# A helical minibinder against a mycobacterial nucleoside deaminase

The target is a nucleoside deaminase from Mycobacterium sp. Its site combines a helical patch (Pro71, Val72, Ile75 and Arg76), the strand residue Val136, and the loop residues Ala36, Asn37 and Arg134. Everything said here about structure and binding comes from computation, with no experiment behind it.

Target sequence: MVLSEVDLQHLRRCVELARSALDYGHGPFGALLVGANGETLYEDHNRVTEDDQTLHAEIGVIRWAIANMAPVQRIRATVYTSCEPCPMCAGAHAWAGLGRIVYATSCAQLTCWLTEWQVPTPVAMLPVTTVAPRAVVDGPAHEFEEKLKSLYEARYRR

Starting binder: MSVIDFSGMSKEEILEVLDEIEEELEDIIEELMDIIQELEFSDGDNDEVIDELQEELNMLVEEANEIDRLKAKLQQ

The 76-residue binder lays two helices against this site. Each round mutates the parent sequence, the best design so far, and is compared with it. All mutations are in the binder.

## The target's two arginines

Round 1 makes Glu40Asp and Gln54Asn. Glu40 forms a salt bridge with the target's Arg134, and Gln54 rests against the same residue. Predicted affinity rises, and this becomes the parent sequence. Both shorter side chains keep their contacts, while the binder's Ile50 largely withdraws from that arginine. A tighter fit is plausible, but neither mutation can be credited alone.

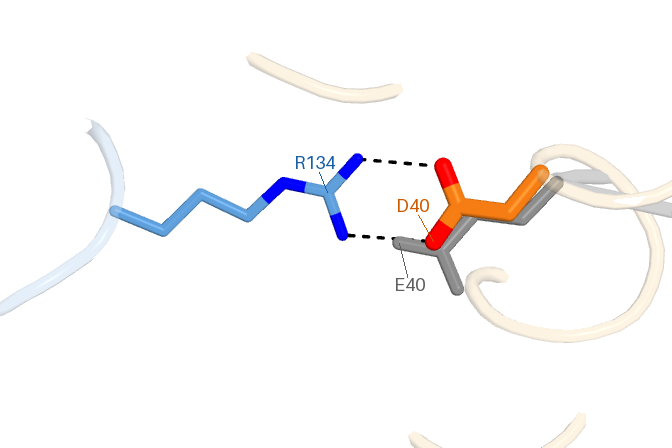
Glu40Asp beside the target's Arg134, with the old side chain gray, the new one orange and target residues blue. Here and below, any dashes link polar atoms that lie close in one sampled model; the description keeps to bonds found in a majority of the models.

Round 2 combines Ile36Thr, Asn58Glu, Ala64Ile and Asp68Glu. Ile36 grazes the target's Arg134, and Asn58 brushes its Arg134 and Val136. Ala64 lies against the target's Arg76 and hydrogen-bonds to it through the binder backbone, while Asp68 pairs with that arginine and touches the target's Ala36 and Asn37. The predicted effect is strongly negative, and no reliable pose emerges. A branched isoleucine may not fit where alanine sits so close to the target.

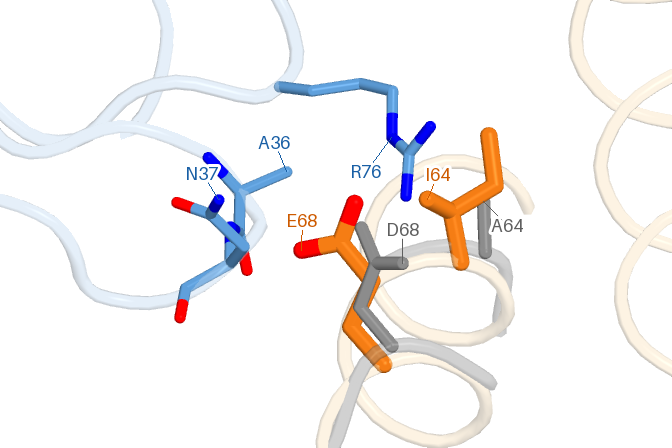
Asp68Glu and Ala64Ile, overlaid on the parent's pose, with the target's Ala36, Asn37 and Arg76.

Round 3 tries Glu26Ile and Asn65Asp. Glu26 touches the target's Val72 and forms a salt bridge with its Arg76. Asn65 contacts the target's Ala36 and hydrogen-bonds to both the backbone and side chain of Arg76. The variant comes out far behind in the prediction, with its placement uncertain. Isoleucine removes a charge partner and aspartate lacks asparagine's hydrogen-bond donor, so either could be responsible.

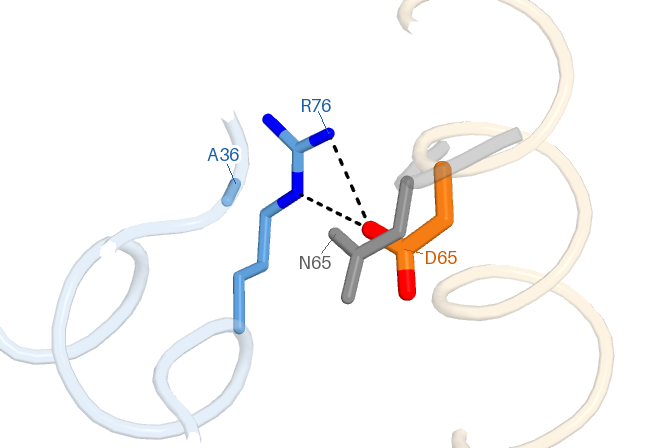
Asn65Asp next to the target's Ala36 and Arg76.

Round 4 introduces Glu22Trp, Asn54Tyr and Ala64Glu. Glu22 leans on the target's Arg76 and pairs with its charge, Ala64 sits against that same arginine, and Asn54 meets the target's Arg134. Predicted affinity falls sharply. There is no dependable complex to inspect, but a lost salt bridge and added bulk around the arginine are likely causes.

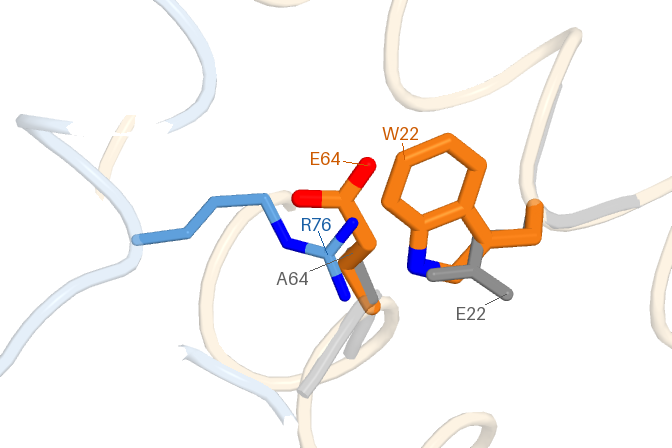
Glu22Trp and Ala64Glu near the target's Arg76, superimposed on the parent's pose.

In round 5 the mutations are Ile36Asp, Asn54Tyr and Asn65Asp. Ile36 only skims the target's Arg134, Asn54 rests on it, and Asn65 holds the target's Arg76 by hydrogen bonds. The predicted effect is heavily negative, though the complex remains interpretable. Asp36 makes no lasting contact, and Tyr54 still lies on the target's Arg134. Asp65 trades the hydrogen bonds for a salt bridge, and the binder's Asp68 loses the target's Ala36 and Asn37. This suggests that an extra charge pair is a poor substitute for an amide that can also grip the target's backbone.

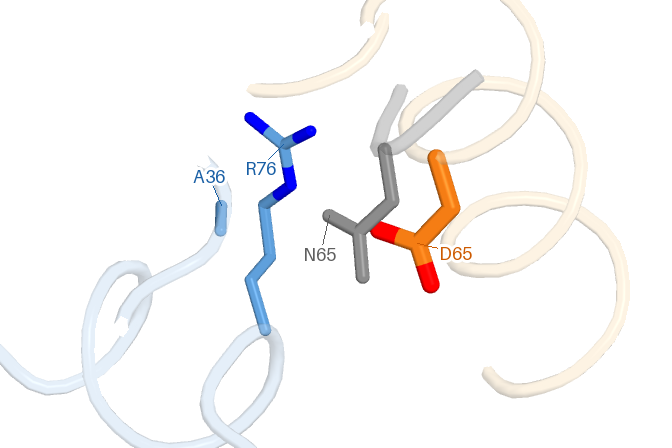
Asn65Asp with the target's Ala36 and Arg76.

## The target's hydrophobic patch and flanking loops

Round 6 brings Met33Ile, Ile50Tyr, Asn54Glu and Asn65Met. Met33 covers the target's Pro71 and Ile75. Ile50 has a glancing contact with the target's Arg134 and Asn54 a firmer one, while Asn65 bonds to its Arg76. The design lands well behind in the prediction and cannot be placed with confidence. Methionine cannot replace the amide's hydrogen bonds, and isoleucine may lack the reach of Met33.

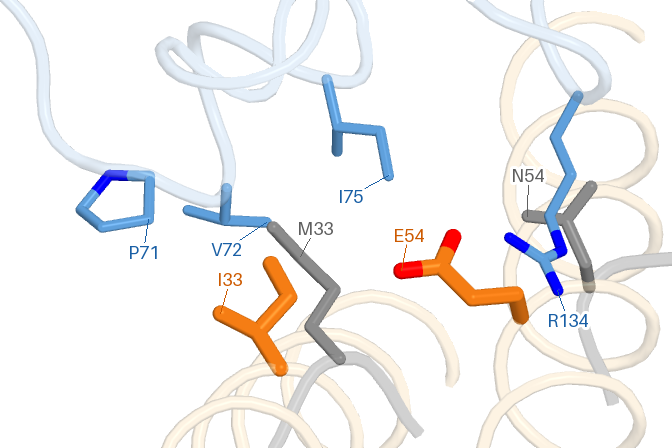
Met33Ile and Asn54Glu with the target's Pro71, Val72, Ile75 and Arg134.

Round 7 makes Glu30Leu, Glu55Ala, Glu62Arg and Asp68Glu. Glu30 lies on the target's Val72, and Glu55 and Glu62 have no stable target contact. Asp68 touches the target's Ala36 and Asn37 and pairs with its Arg76. This variant comes out ahead in the prediction, and all four mutations enter the parent sequence. Leu30 now covers the target's Val72, plausibly a better partner for a hydrocarbon than for an acid. Ala55 and Arg62 stay clear of the target. Glu68 keeps the loop contacts without the salt bridge, so that bridge appears dispensable, and Asp68Glu is unlikely to explain round 2 on its own.

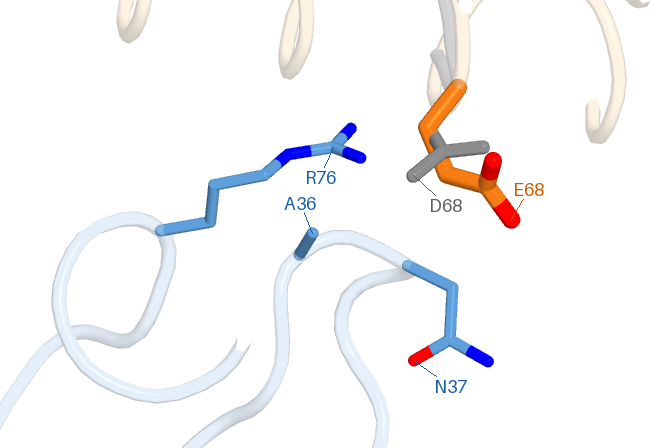
Asp68Glu beside the target's Ala36, Asn37 and Arg76.

Round 8 tests Glu22Lys, Glu26Tyr, Ile50Val and Ala64Ser. Both glutamates form salt bridges with the target's Arg76, which Ala64 also contacts, and Ile50 is at the fringe of its Arg134. Predicted affinity falls steeply, leaving no trustworthy pose. Removing both acids and putting a positive charge near the arginine is the likeliest explanation.

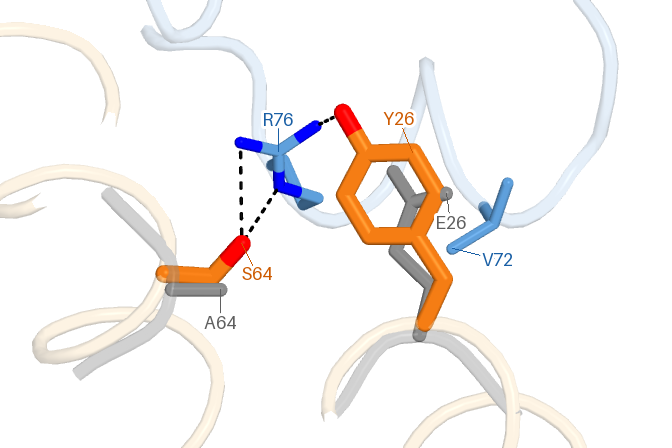
Glu26Tyr and Ala64Ser with the target's Val72 and Arg76.

Round 9 pairs Glu26Asp with Gln37Arg. Glu26 spans the target's Val72 and Arg76, whereas the binder's Gln37 has no persistent partner on the target. Predicted affinity is essentially unchanged, and the parent sequence stays. Asp26 keeps the valine contact and the salt bridge and also nestles against the arginine, while Arg37 remains unengaged. Charge seems to matter more than length at position 26.

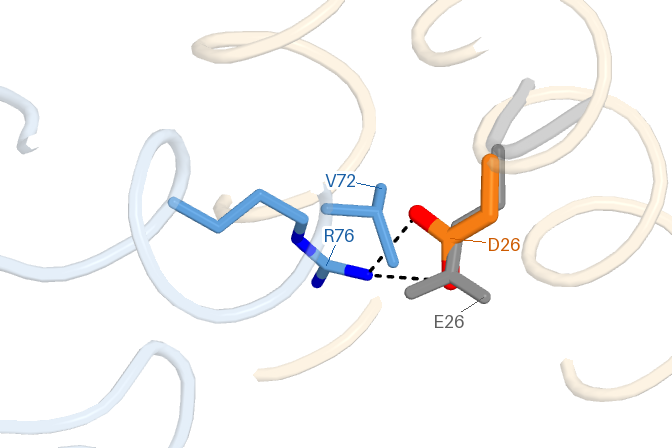
Glu26Asp facing the target's Val72 and Arg76.

Round 10 makes Ile35Thr, Asp40Phe, Leu70Met and Ala72Val. Of these, only Asp40 engages the target, through its salt bridge to Arg134. The predicted effect is neutral, so nothing is carried forward. Phe40 hardly reaches the arginine, and Thr35 and Met70 remain out of contact. However, the binder's new Val72 meets the target's Asn37, its Phe41 reaches the target's Trp95, and its Ile50 returns to the target's Arg134. Either this packing offsets the lost bridge or the bridge contributes little.

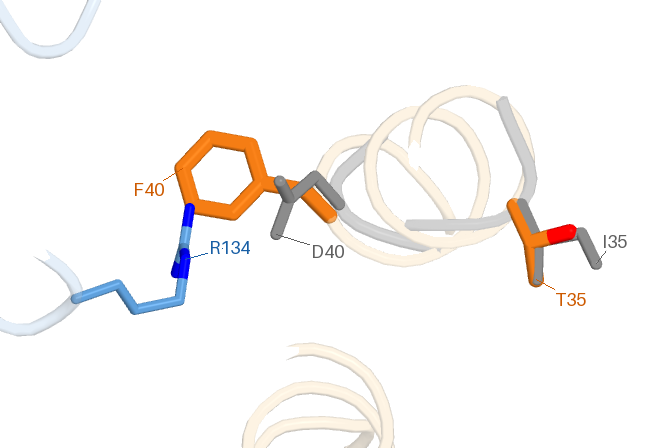
Asp40Phe and Ile35Thr, with the target's Arg134.

## The binder's contact face and the positions beyond it

Round 11 changes two neighbors of the target's Arg76, with Glu22His and Ala64Lys. Glu22 supplies a salt bridge, and Ala64 close packing and a backbone hydrogen bond. The predicted effect is severely negative, and the binder finds no convincing position. Histidine removes the acid, and lysine probably adds both crowding and repulsion.

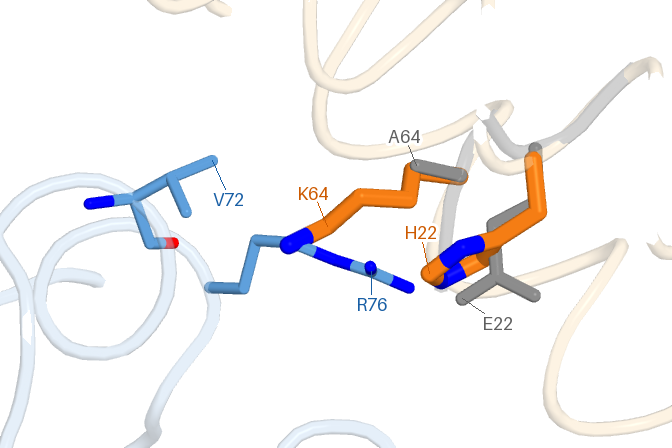
Ala64Lys and Glu22His laid onto the parent's pose, with the target's Val72 and Arg76.

Round 12 combines Glu22Lys, Met33Ile, Ile50Leu and Asn54Gln. Glu22 pairs with the target's Arg76, and Met33 lies over its Pro71 and Ile75. Asn54 contacts the target's Arg134, which Ile50 just brushes. The variant finishes far behind in the prediction, without a reliable pose. Glutamine at 54 was compatible with the starting complex, so suspicion falls on the charge reversal at 22, perhaps together with the loss of methionine.

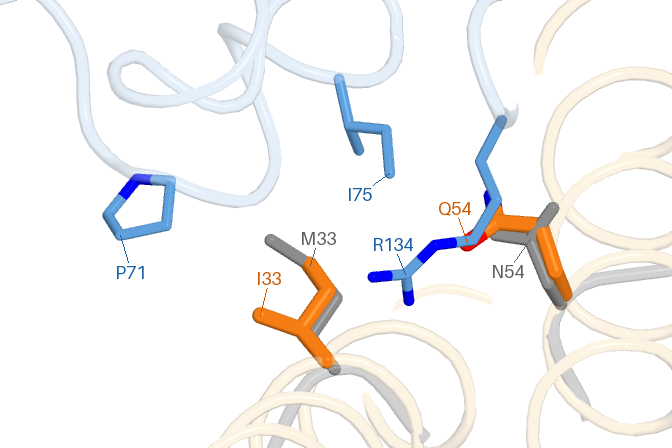
Met33Ile and Asn54Gln with the target's Pro71, Ile75 and Arg134.

Round 13 introduces Ile14Ala, Asp34Ala and Gln75Arg, at binder positions that make no sustained contact with the target. Predicted affinity rises, and the variant becomes the parent sequence. The new residues do not engage the target either, so contacts cannot explain the gain. An effect on helix stability or overall charge is possible.

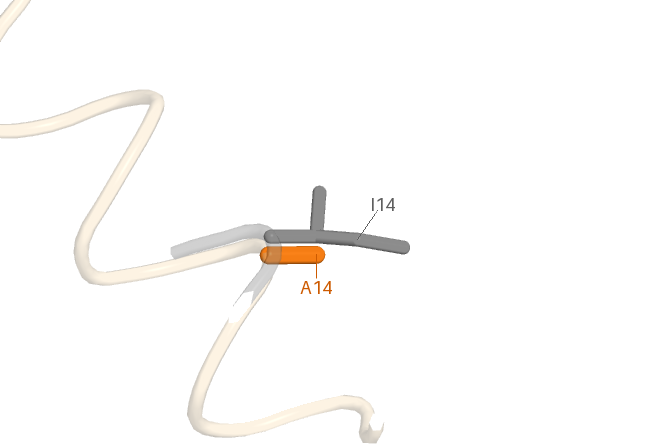
Ile14Ala, with no target residue near enough to be drawn.

## Binder position 26 and the second helix

Round 14 tries Glu26Arg, Asn58Asp and Glu68Gln. Glu26 contacts the target's Val72 and Arg76, Asn58 its Val136, and Glu68 its Ala36 and Asn37. Predicted affinity falls a long way, and the pose is uncertain. Replacing a salt bridge with two facing arginines is probably costly, and an acid beside the valine may add to the penalty.

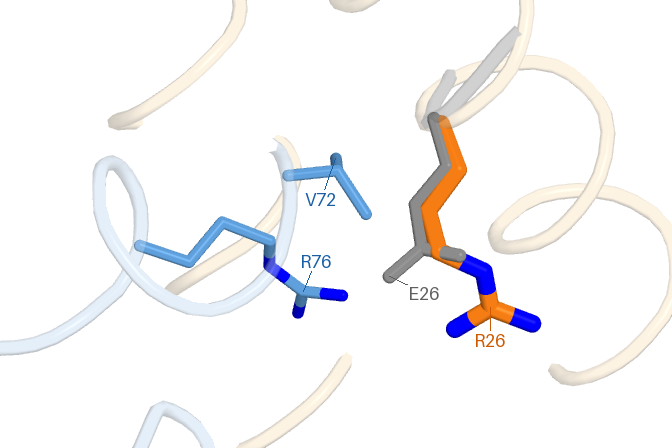
Glu26Arg overlaid on the parent's pose, near the target's Val72 and Arg76.

Round 15 makes Phe6Val, Glu26Asp and Leu60Thr. Phe6 and Leu60 are out of contact with the target, while Glu26 touches its Val72 and pairs with its Arg76. The variant draws level in the prediction, and the parent sequence is kept. Val6 and Thr60 gain no partners. Asp26 again preserves the salt bridge, and the binder's Ile29 now touches the target's Arg76, supporting the idea that either acid serves at 26.

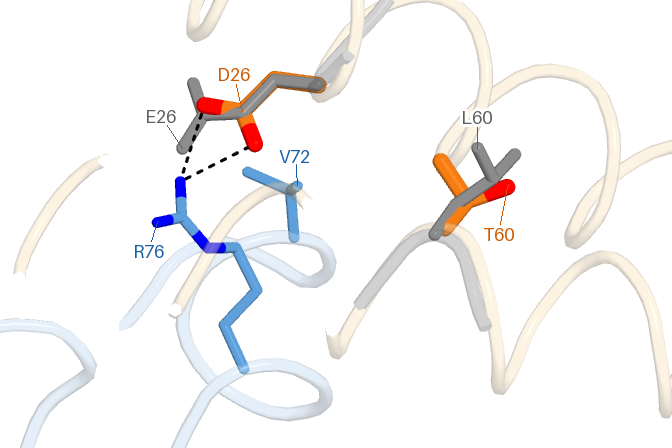
Glu26Asp and Leu60Thr, with the target's Val72 and Arg76.

Round 16 brings Glu26Pro, Ile36Val, Leu57Met and Asn58Gln. Glu26 pairs with the target's Arg76, Ile36 skims its Arg134, Leu57 rests on its Ile75, and Asn58 meets its Val136. The predicted effect is strongly negative, with no well-defined complex. Proline both removes the acid and is likely to distort the first helix, which obscures any effect of the milder mutations.

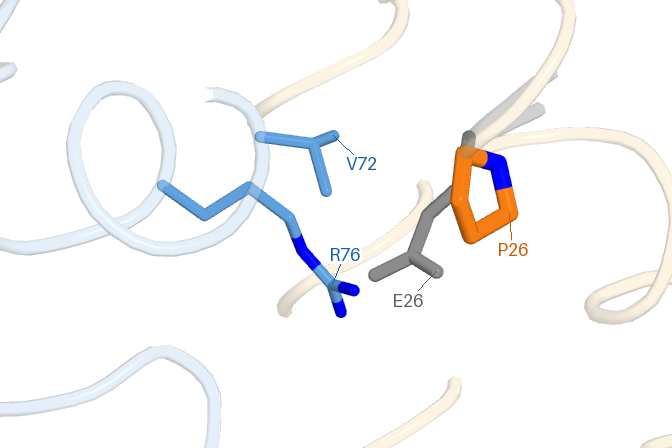
Glu26Pro beside the target's Val72 and Arg76.

## The interface as a whole

The best design is the one from round 13, which also carries the mutations of rounds 1 and 7. It comes out far ahead of the starting binder in the prediction, with a confidently modelled interface.

Final binder: MSVIDFSGMSKEEALEVLDEIEEELEDIILELMAIIQELDFSDGDNDEVIDELNAELNMLVREANEIERLKAKLRQ

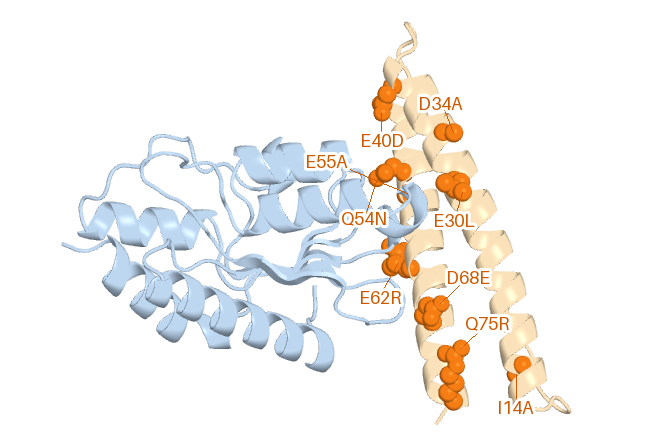
The final complex, with the target pale blue, the binder pale orange and side chains that differ from the start as orange spheres.

The predictions favor a binder that surrounds the target's Arg76. That means glutamate at 22, glutamate or aspartate at 26, a small alanine at 64, and asparagine at 65 to bond with the arginine's side chain and backbone. Every variant that departs from this pattern falls far behind in the prediction, although each carries other mutations too.

Next to this polar cluster, the modelled interface is hydrophobic. The binder's Ile29 and Leu30 cover the target's Val72, its Met33 covers Pro71 and Ile75, and its Leu57 and Val61 also meet Ile75. At the edges, the binder's Asp40 and Asn54 hold the target's Arg134, its Asn58 meets Val136, and its Glu68 lies on Ala36 and Asn37. The salt bridge from position 40 appears replaceable when other packing is gained.

The predictions argue against positive charge near the target's Arg76, losing either acid at 22 and 26, enlarging Ala64, replacing the amide at 65, or putting proline in the first helix.